# Interface substitutions in an antibody Fv against a nitroreductase

The starting design is an antibody Fv modeled against a nitroreductase from the Terrabacteria group, which it meets with both its heavy chain (HC) and light chain (LC). All structures and binding effects here are computed, not measured.

Target: MQEEVQHLAGEDFCYLTTTGRRSGKAHTIEIWFALNDTTLYLLSGGRDRADWVKNIHQQPAVQVRLGPTTYMGRARILARGTEDELARQIVFAKYAARSTDDLTEWSRASLAVAIDLLNEVK

Starting design: VH: QVQLQQSGPRLVRPSQTLSLTCAISGDSVSRKRVPWSWIRQSPSRGLEWLGRTVNDYLWFNDYAVSVKSRITVNPDTSRNQFTLQLNSVTPEDTALYYCAREVDMGVAKFLAYWGQGTLVTVSS VL: QSALTQPASVSGSPGQSITISCTGTSSNVGNDFGVSWYQQHPDKAPKVLLYDDFNRNSGVSSRFSGSKSGNTASLTISGLQAEDQADYHCSSYTYDKTWVFGGGTKLTVL

Modelled complex:
Amino acid sequence: MQEEVQHLAGEDFCYLTTTGRRSGKAHTIEIWFALNDTTLYLLSGGRDRADWVKNIHQQPAVQVRLGPTTYMGRARILARGTEDELARQIVFAKYAARSTDDLTEWSRASLAVAIDLLNEVK
Amino acid sequence: QVQLQQSGPRLVRPSQTLSLTCAISGDSVSRKRVPWSWIRQSPSRGLEWLGRTVNDYLWFNDYAVSVKSRITVNPDTSRNQFTLQLNSVTPEDTALYYCAREVDMGVAKFLAYWGQGTLVTVSS
Amino acid sequence: QSALTQPASVSGSPGQSITISCTGTSSNVGNDFGVSWYQQHPDKAPKVLLYDDFNRNSGVSSRFSGSKSGNTASLTISGLQAEDQADYHCSSYTYDKTWVFGGGTKLTVL
């Protein structure tokens, strides 16, 4: 799994599927990400006001599609600390290299979320 | 600093083709996954997005349904610009035309940089 | 015939707060993509203020804030200043890969 996931680190987007906290229905978004080993890091500019963050707060079991492959995952909203700093740093580094836009304020102000990738969904 | 400079004729007769050019400085039209768009504004319709071109290893275009049969947006990589062609114009195509560069962060998308605008009048 | 509905005008006094609504449907404002907001002064191109419902673009004052509930997004401007007098547009992205705009709101600072 780790070697297979690392080949997908270069993808521009992942596709995060959360469970709607009221409806119970699947809800899929396209979002920027960075990988460290088999942990996927996301930033929420809307922080805990974003629907996908509210959904994972209620139900941390998620699915993530990277390229052709879908994984089960477990989401963690990060508190201040070393992992929170890492998440911001690697997401920023990935997308600042691909953009002429200033992402500094966005990366500093966003809420970081980690997703521990588990088994592939068949 | 990204800048967009527009050019093109300001008067077009009905049934002819409206053609506008947007020259880019501080960025490249061929930069991967950066969409380049045309928008127009009129008192009766407000802002109206028309279409885009984007280099995602191949050139892709998306167009608004209202103009899809008449519009073409093309990149010109040698001159670092992109163009709008709108065929078979009528007086209803009279508007202030803008070019713009989109930012695409996934769910977070917006029109970040805009040209100065070109008022195009369609009349006989 | 704008896809998104905004009030035609709003007004406020210096120092007050105002809110501009932007109402659409589940296929646009209520979808998974974030709403963006643009400020347009007379004879100028629009300038992005907010994106992804809540995010201020670089250099935008914290007096500008956004919210969204269901199919309605809102822009709030606190501590109104004379320079805030402008037109304000909301925009939404659709799964058909198109942008739709509100009709615009003229803000007058009295």

Numbering is sequential along each chain, and residues without an HC or LC label belong to the target.

In CDR-H3, HC Met105 rests against Trp32 and Trp106, while HC Val107 lies along the strand carrying Ile29 and Glu30. Salt bridges join HC Arg33 to Asp12, HC Arg101 to Asp101 and HC Lys109 to Glu30. CDR-L2 covers the loop containing Gly45, Gly46 and Arg49, and LC Asp32 hydrogen-bonds to His27.

## 1. LC position 55

The first step puts valine in place of LC Asn55, which touches Gly45 and hydrogen-bonds to the Gly46 backbone. With the starting design as the baseline, predicted affinity rises sharply.

Valine keeps the Gly45 contact without the hydrogen bond, and the LC Gly66 backbone gains a bond to Arg49. A compact nonpolar group probably suits this glycine-rich surface. The variant becomes the current lead.

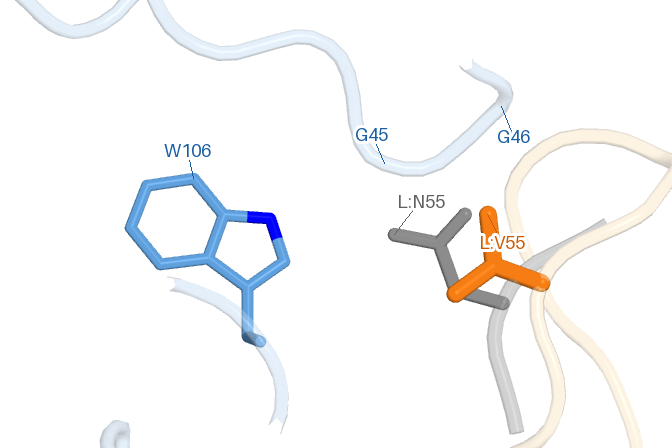
Valine (orange) in place of LC Asn55 (gray), with target Gly45, Gly46 and Trp106 in blue. Here and below, any dashes link polar atoms that lie close in one sampled model; only those that persist from model to model count as bonds in the text.

## 2. HC positions 105 and 107, LC position 54

This step combines isoleucine in place of HC Met105, proline in place of HC Val107 and isoleucine in place of LC Phe54. The methionine contacts Trp32 and Trp106, the valine Ile29 and the Glu30 backbone, and the phenylalanine Arg49. In this variant, the binder's predicted hold is stronger.

The pose shifts. HC Ile105 adds Leu103, LC Ile54 adds Arg47, and HC Pro107 adds Ile31 but loses the Glu30 bond. HC Gly106 forms a backbone hydrogen bond with Trp32. Fuller hydrophobic packing may explain the gain, though this step isolates no substitution. All three carry forward.

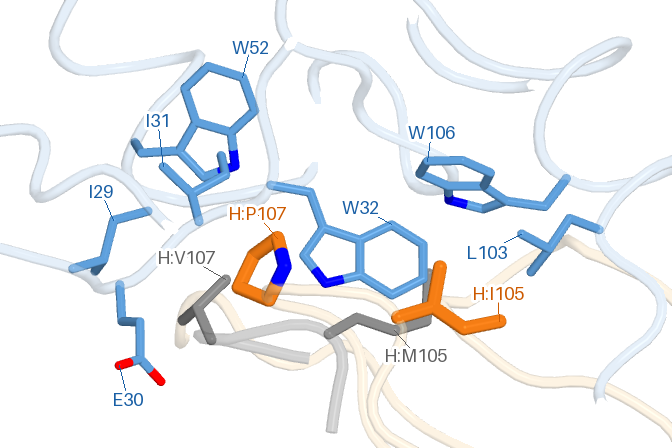
Isoleucine and proline in place of HC Met105 and HC Val107, near Ile29, Ile31, Trp32, Leu103 and Trp106.

## 3. LC position 54

Phenylalanine returns in place of LC Ile54, which lies against Arg47 and Arg49. When this is modeled, the complex is greatly destabilized.

The ring exchanges Arg47 for Gly46. Elsewhere, HC Arg33 moves from Glu30 to Asp12, and HC Gly106 loses its Trp32 bond, suggesting that in this background the ring disturbs the heavy chain's seating. The current lead stands.

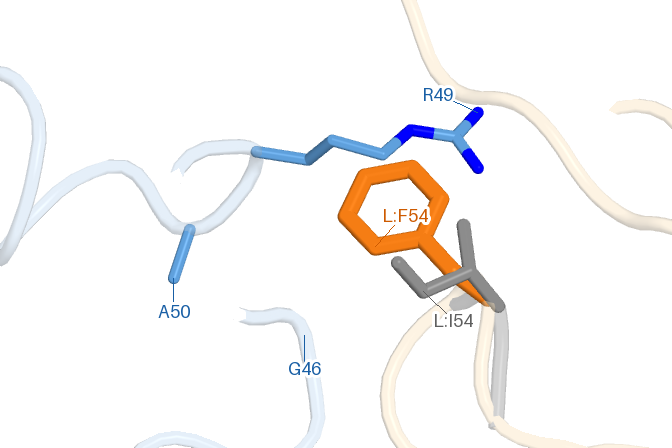
Phenylalanine in place of LC Ile54 near Gly46, Arg49 and Ala50, with the old binder laid onto the new pose.

## 4. HC position 105

The binder is modified with methionine in place of HC Ile105, which contacts Trp32, Leu103 and Trp106, and its predicted affinity falls steeply.

Methionine keeps both tryptophans but misses Leu103, and the HC Gly106 bond disappears. The branched, less flexible isoleucine appears to fill this patch better and is retained.

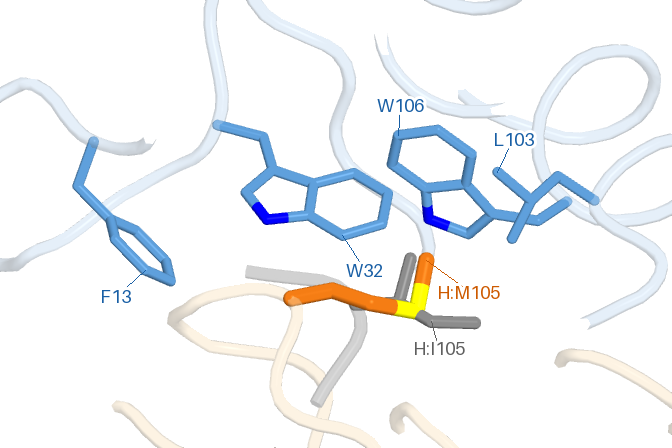
Methionine in place of HC Ile105, with Phe13, Trp32, Leu103 and Trp106.

## 5. LC positions 54 and 55

Phenylalanine in place of LC Ile54 is paired with asparagine in place of LC Val55. The isoleucine touches Arg47 and Arg49, and the valine now touches Gly45, Glu105 and Trp106. Against the current lead, the pair greatly lowers predicted affinity.

Phenylalanine meets Gly46 and Arg49, while asparagine bonds to the Gly45 backbone but leaves Glu105 and Trp106. Lost packing may contribute, although phenylalanine alone is already costly. Neither is kept.

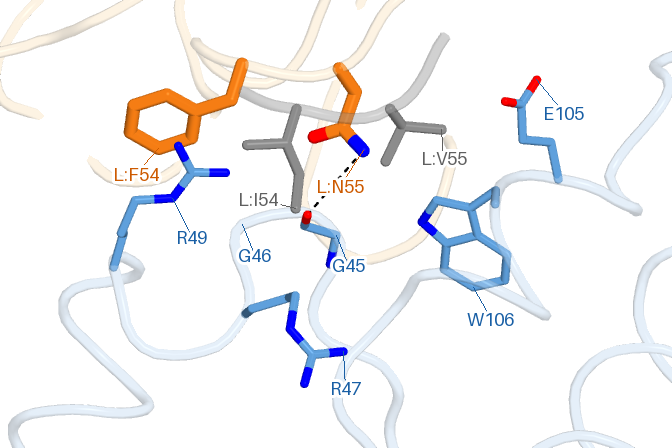
Phenylalanine and asparagine in place of LC Ile54 and LC Val55, near Gly45, Arg47, Arg49 and Trp106.

## 6. HC position 104

Threonine goes in place of HC Asp104, which sits near the similarly charged Glu30. In this variant, the modeled hold is much weaker.

Threonine touches Phe13, but HC Arg33 leaves Phe13 and Glu30, and HC Gly106 loses its bond. These losses may outweigh the relief of charge repulsion in this background. The current lead is unchanged.

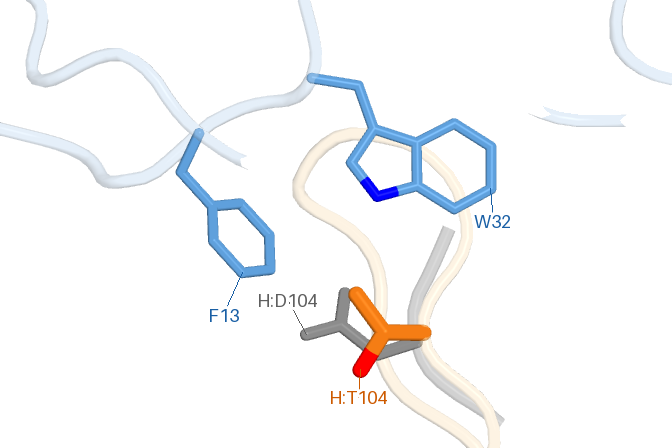
Threonine in place of HC Asp104, with Phe13 and Trp32.

## 7. HC position 33, LC position 53

This step puts glycine in place of HC Arg33, which contacts Phe13 and pairs with Glu30, and valine in place of LC Asp53, which touches Arg49. When both are modeled, the complex is strongly destabilized.

No reliable pose emerges. Removing two charged side chains plausibly costs electrostatic attraction, but their effects cannot be separated. Both are dropped.

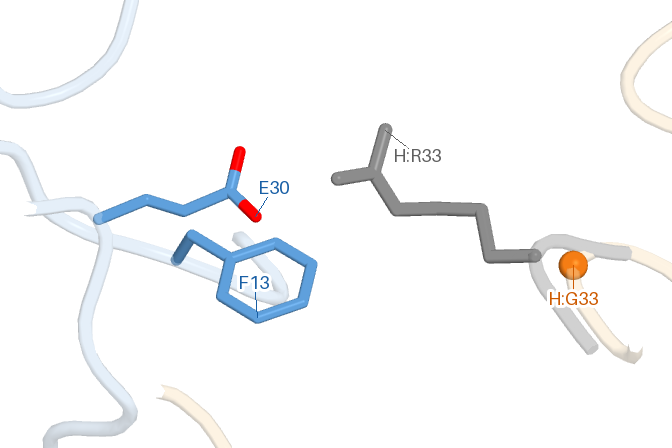
Glycine in place of HC Arg33, with Phe13 and Glu30.

## 8. LC position 54

The binder receives threonine in place of LC Ile54, the neighbor of Arg47 and Arg49, and its computed affinity falls sharply.

Threonine bonds to the Gly45 backbone but rests on neither arginine. One polar bond apparently cannot replace that packing, so isoleucine stays.

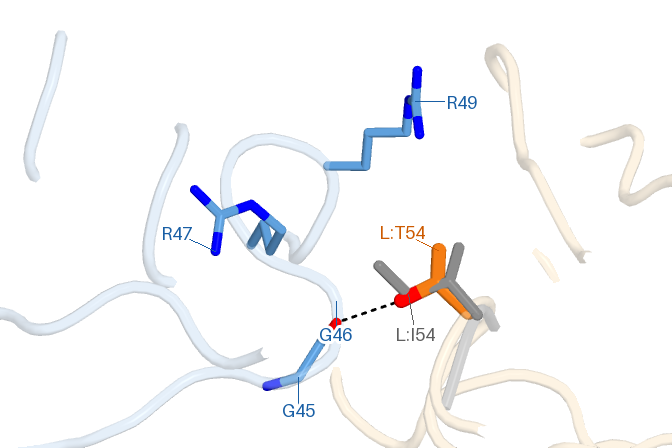
Threonine in place of LC Ile54, with Gly45, Gly46, Arg47 and Arg49.

## 9. LC positions 32, 52 and 95

Arginine goes in place of LC Asp32, alanine in place of LC Asp52 and asparagine in place of LC Tyr95. LC Asp32 hydrogen-bonds to His27 and the backbone of Asp51 and Trp52, LC Asp52 bonds to the backbone of Gly45 and Gly46, and the tyrosine touches His27. Relative to the current lead, the set greatly lowers predicted affinity.

The variant cannot be placed with confidence. Loss of the aspartates' hydrogen bonds is one possible cause. None of the three is adopted.

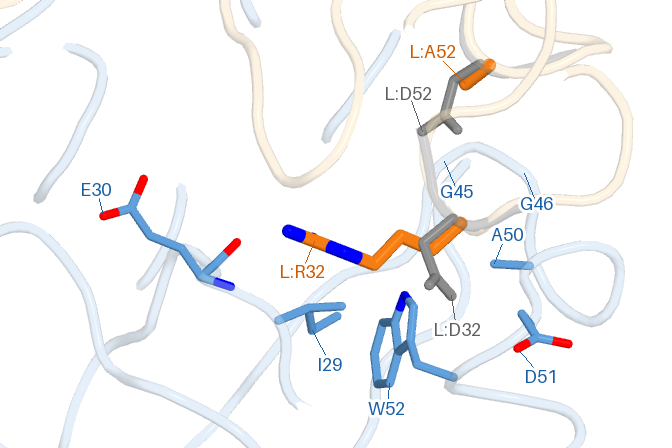
Arginine and alanine in place of LC Asp32 and LC Asp52, laid onto the earlier pose near Ile29, Gly45, Gly46, Asp51 and Trp52.

## 10. LC position 95

Asparagine in place of LC Tyr95, which leans on His27, is now tested alone. The variant's predicted hold is much weaker.

Asparagine makes no lasting target contact, and LC Asp32 loses Trp52. The large ring probably supplies reach and steadies nearby contacts. Tyrosine remains.

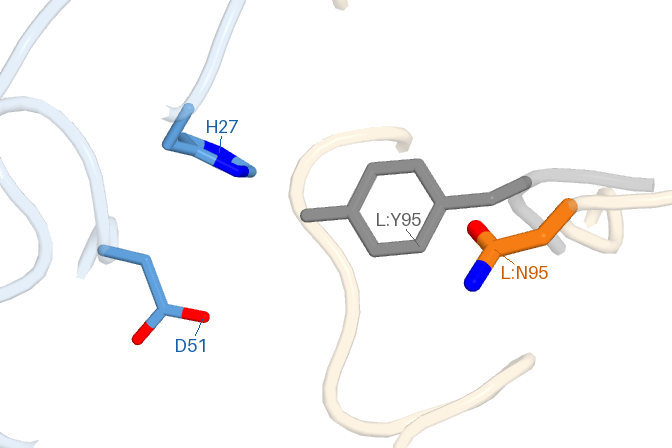
Asparagine in place of LC Tyr95, with His27 and Asp51.

## 11. HC position 33

Histidine goes in place of HC Arg33, which touches Phe13 and forms a salt bridge with Glu30. When this is modeled, the complex is essentially unaffected.

Histidine contacts Asp12 and Phe13 and hydrogen-bonds to Asp12, which may offset the lost bridge. The current lead keeps arginine.

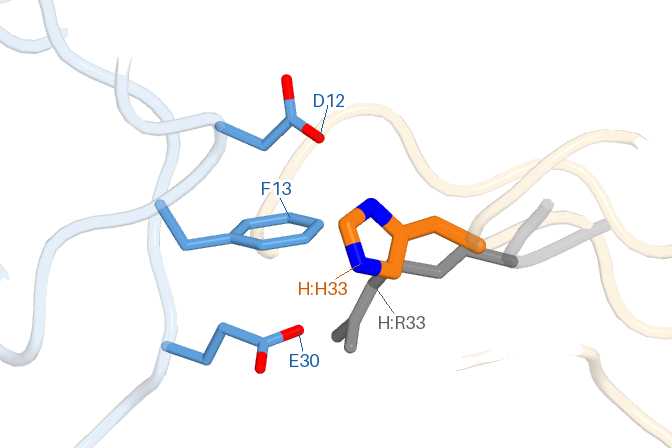
Histidine in place of HC Arg33, with Asp12, Phe13 and Glu30.

## 12. LC position 55

The binder takes phenylalanine in place of LC Val55, which sits against Gly45, Glu105 and Trp106, and its expected affinity falls steeply.

The ring keeps those partners and adds Ala109, but LC Asp52 loses hydrogen bonds to the Gly45 and Gly46 backbone. The extra bulk seems to displace neighboring residues. Valine stays.

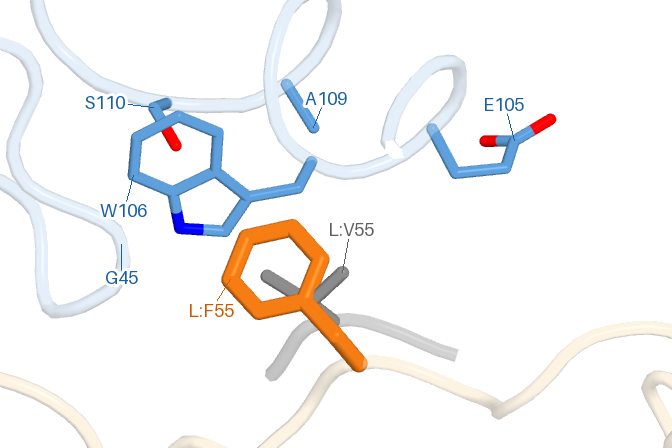
Phenylalanine in place of LC Val55, with Gly45, Glu105, Trp106 and Ala109.

## 13. HC positions 106 and 107, LC position 58

This step puts lysine in place of HC Gly106, isoleucine in place of HC Pro107 and arginine in place of LC Ser58. The glycine bonds to the Trp32 backbone, the proline touches Ile29 and Ile31, and the serine bonds to Asp102. With the current lead as the baseline, predicted affinity is far lower.

No dependable pose is obtained. Replacing glycine and proline may reshape CDR-H3, but no single cause is isolated. The set is discarded.

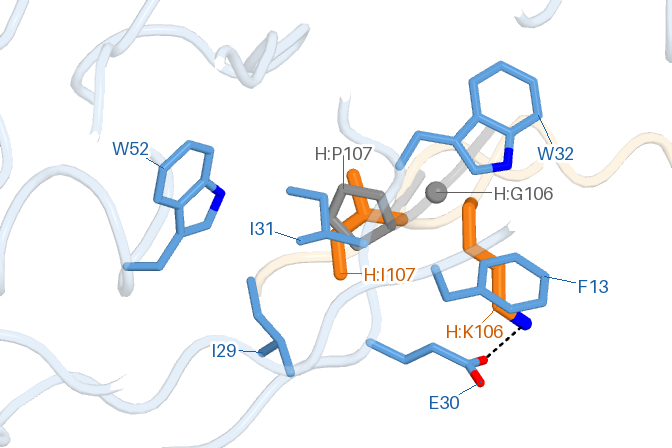
Lysine and isoleucine in place of HC Gly106 and HC Pro107, near Ile29, Glu30, Ile31 and Trp32.

## 14. HC positions 104 and 105, LC position 95

Phenylalanine goes in place of HC Asp104, leucine in place of HC Ile105 and histidine in place of LC Tyr95. The aspartate lies near Glu30, the isoleucine on Trp32, Leu103 and Trp106, and the tyrosine on His27. In this variant, the computed hold is much weaker.

Phenylalanine meets Phe13 and Glu30, but leucine misses Leu103 and histidine finds no stable partner. These losses echo steps 4 and 10, so both may contribute. The current lead stands.

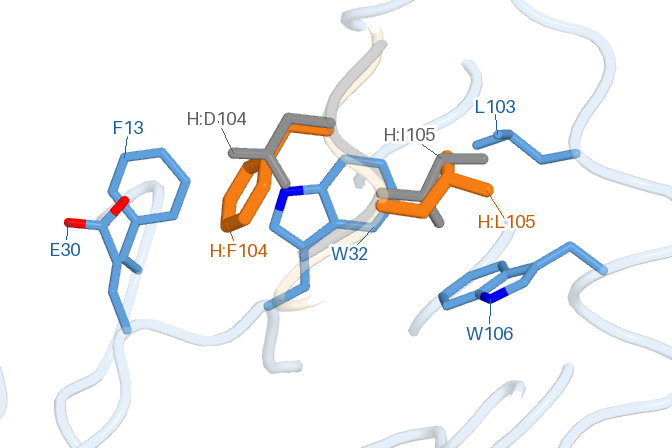
Phenylalanine and leucine in place of HC Asp104 and HC Ile105, near Phe13, Glu30, Trp32, Leu103 and Trp106.

## 15. HC position 104, LC position 54

Threonine in place of HC Asp104, near Glu30, is combined with phenylalanine in place of LC Ile54, which touches Arg47 and Arg49. When the pair is modeled, the complex is stabilized.

The pose shifts, with threonine on Phe13 and phenylalanine on Gly46 and Arg49. HC Arg33 pairs with Asp12, and HC Asp27 bonds to Thr100. Each substitution alone is strongly unfavorable (steps 3 and 6) despite similar contacts, so the contacts do not explain the reversal. The shifted pose may accommodate the two together. Both are kept.

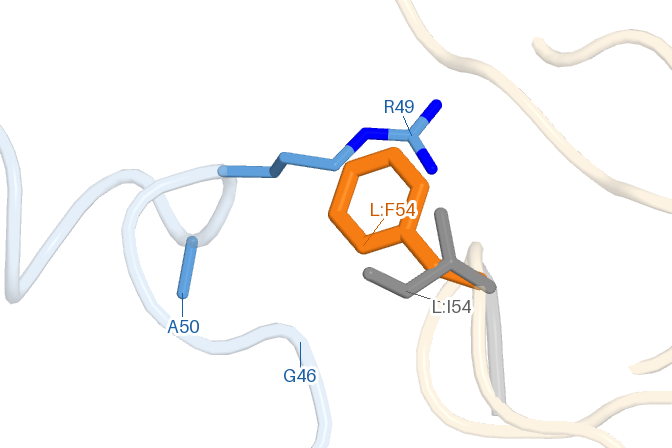
Phenylalanine in place of LC Ile54 near Gly46, Arg49 and Ala50, with the old binder laid onto the new pose.

## The final design

The step 15 variant is the best overall, with a confidently modeled interface and far higher predicted affinity than the start. It differs from the start at HC Thr104, HC Ile105, HC Pro107 and LC Val55.

Final design: VH: QVQLQQSGPRLVRPSQTLSLTCAISGDSVSRKRVPWSWIRQSPSRGLEWLGRTVNDYLWFNDYAVSVKSRITVNPDTSRNQFTLQLNSVTPEDTALYYCAREVTIGPAKFLAYWGQGTLVTVSS VL: QSALTQPASVSGSPGQSITISCTGTSSNVGNDFGVSWYQQHPDKAPKVLLYDDFVRNSGVSSRFSGSKSGNTASLTISGLQAEDQADYHCSSYTYDKTWVFGGGTKLTVL

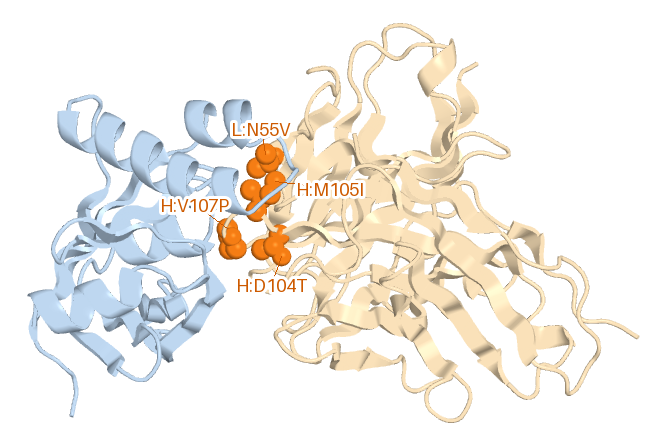
The final complex, with the target pale blue, the binder pale orange and side chains that differ from the start as orange spheres.

## What this target wants from a binder

The predictions favor two branched hydrophobic anchors: isoleucine at HC 105 against Trp32, Leu103 and Trp106, and valine at LC 55 against Gly45. They also favor tyrosine at LC 95 and a nonpolar side chain at LC 54 against Arg49. HC Pro107 rests on Ile31, though it is never tested alone.

Polar contacts surround these anchors, linking HC Arg101 and HC Tyr113 to Asp101, LC Asp32 to His27, and HC Arg33 to Asp12. Histidine is tolerated at HC 33 in the background tested.

HC 104 and LC 54 are best chosen together: threonine with phenylalanine ranks first, aspartate with isoleucine next, and the mixed pairs far below. The predictions disfavor methionine at HC 105, asparagine or a bulky ring at LC 55, threonine at LC 54 and asparagine at LC 95, even where the side chain gains a hydrogen bond or an extra contact.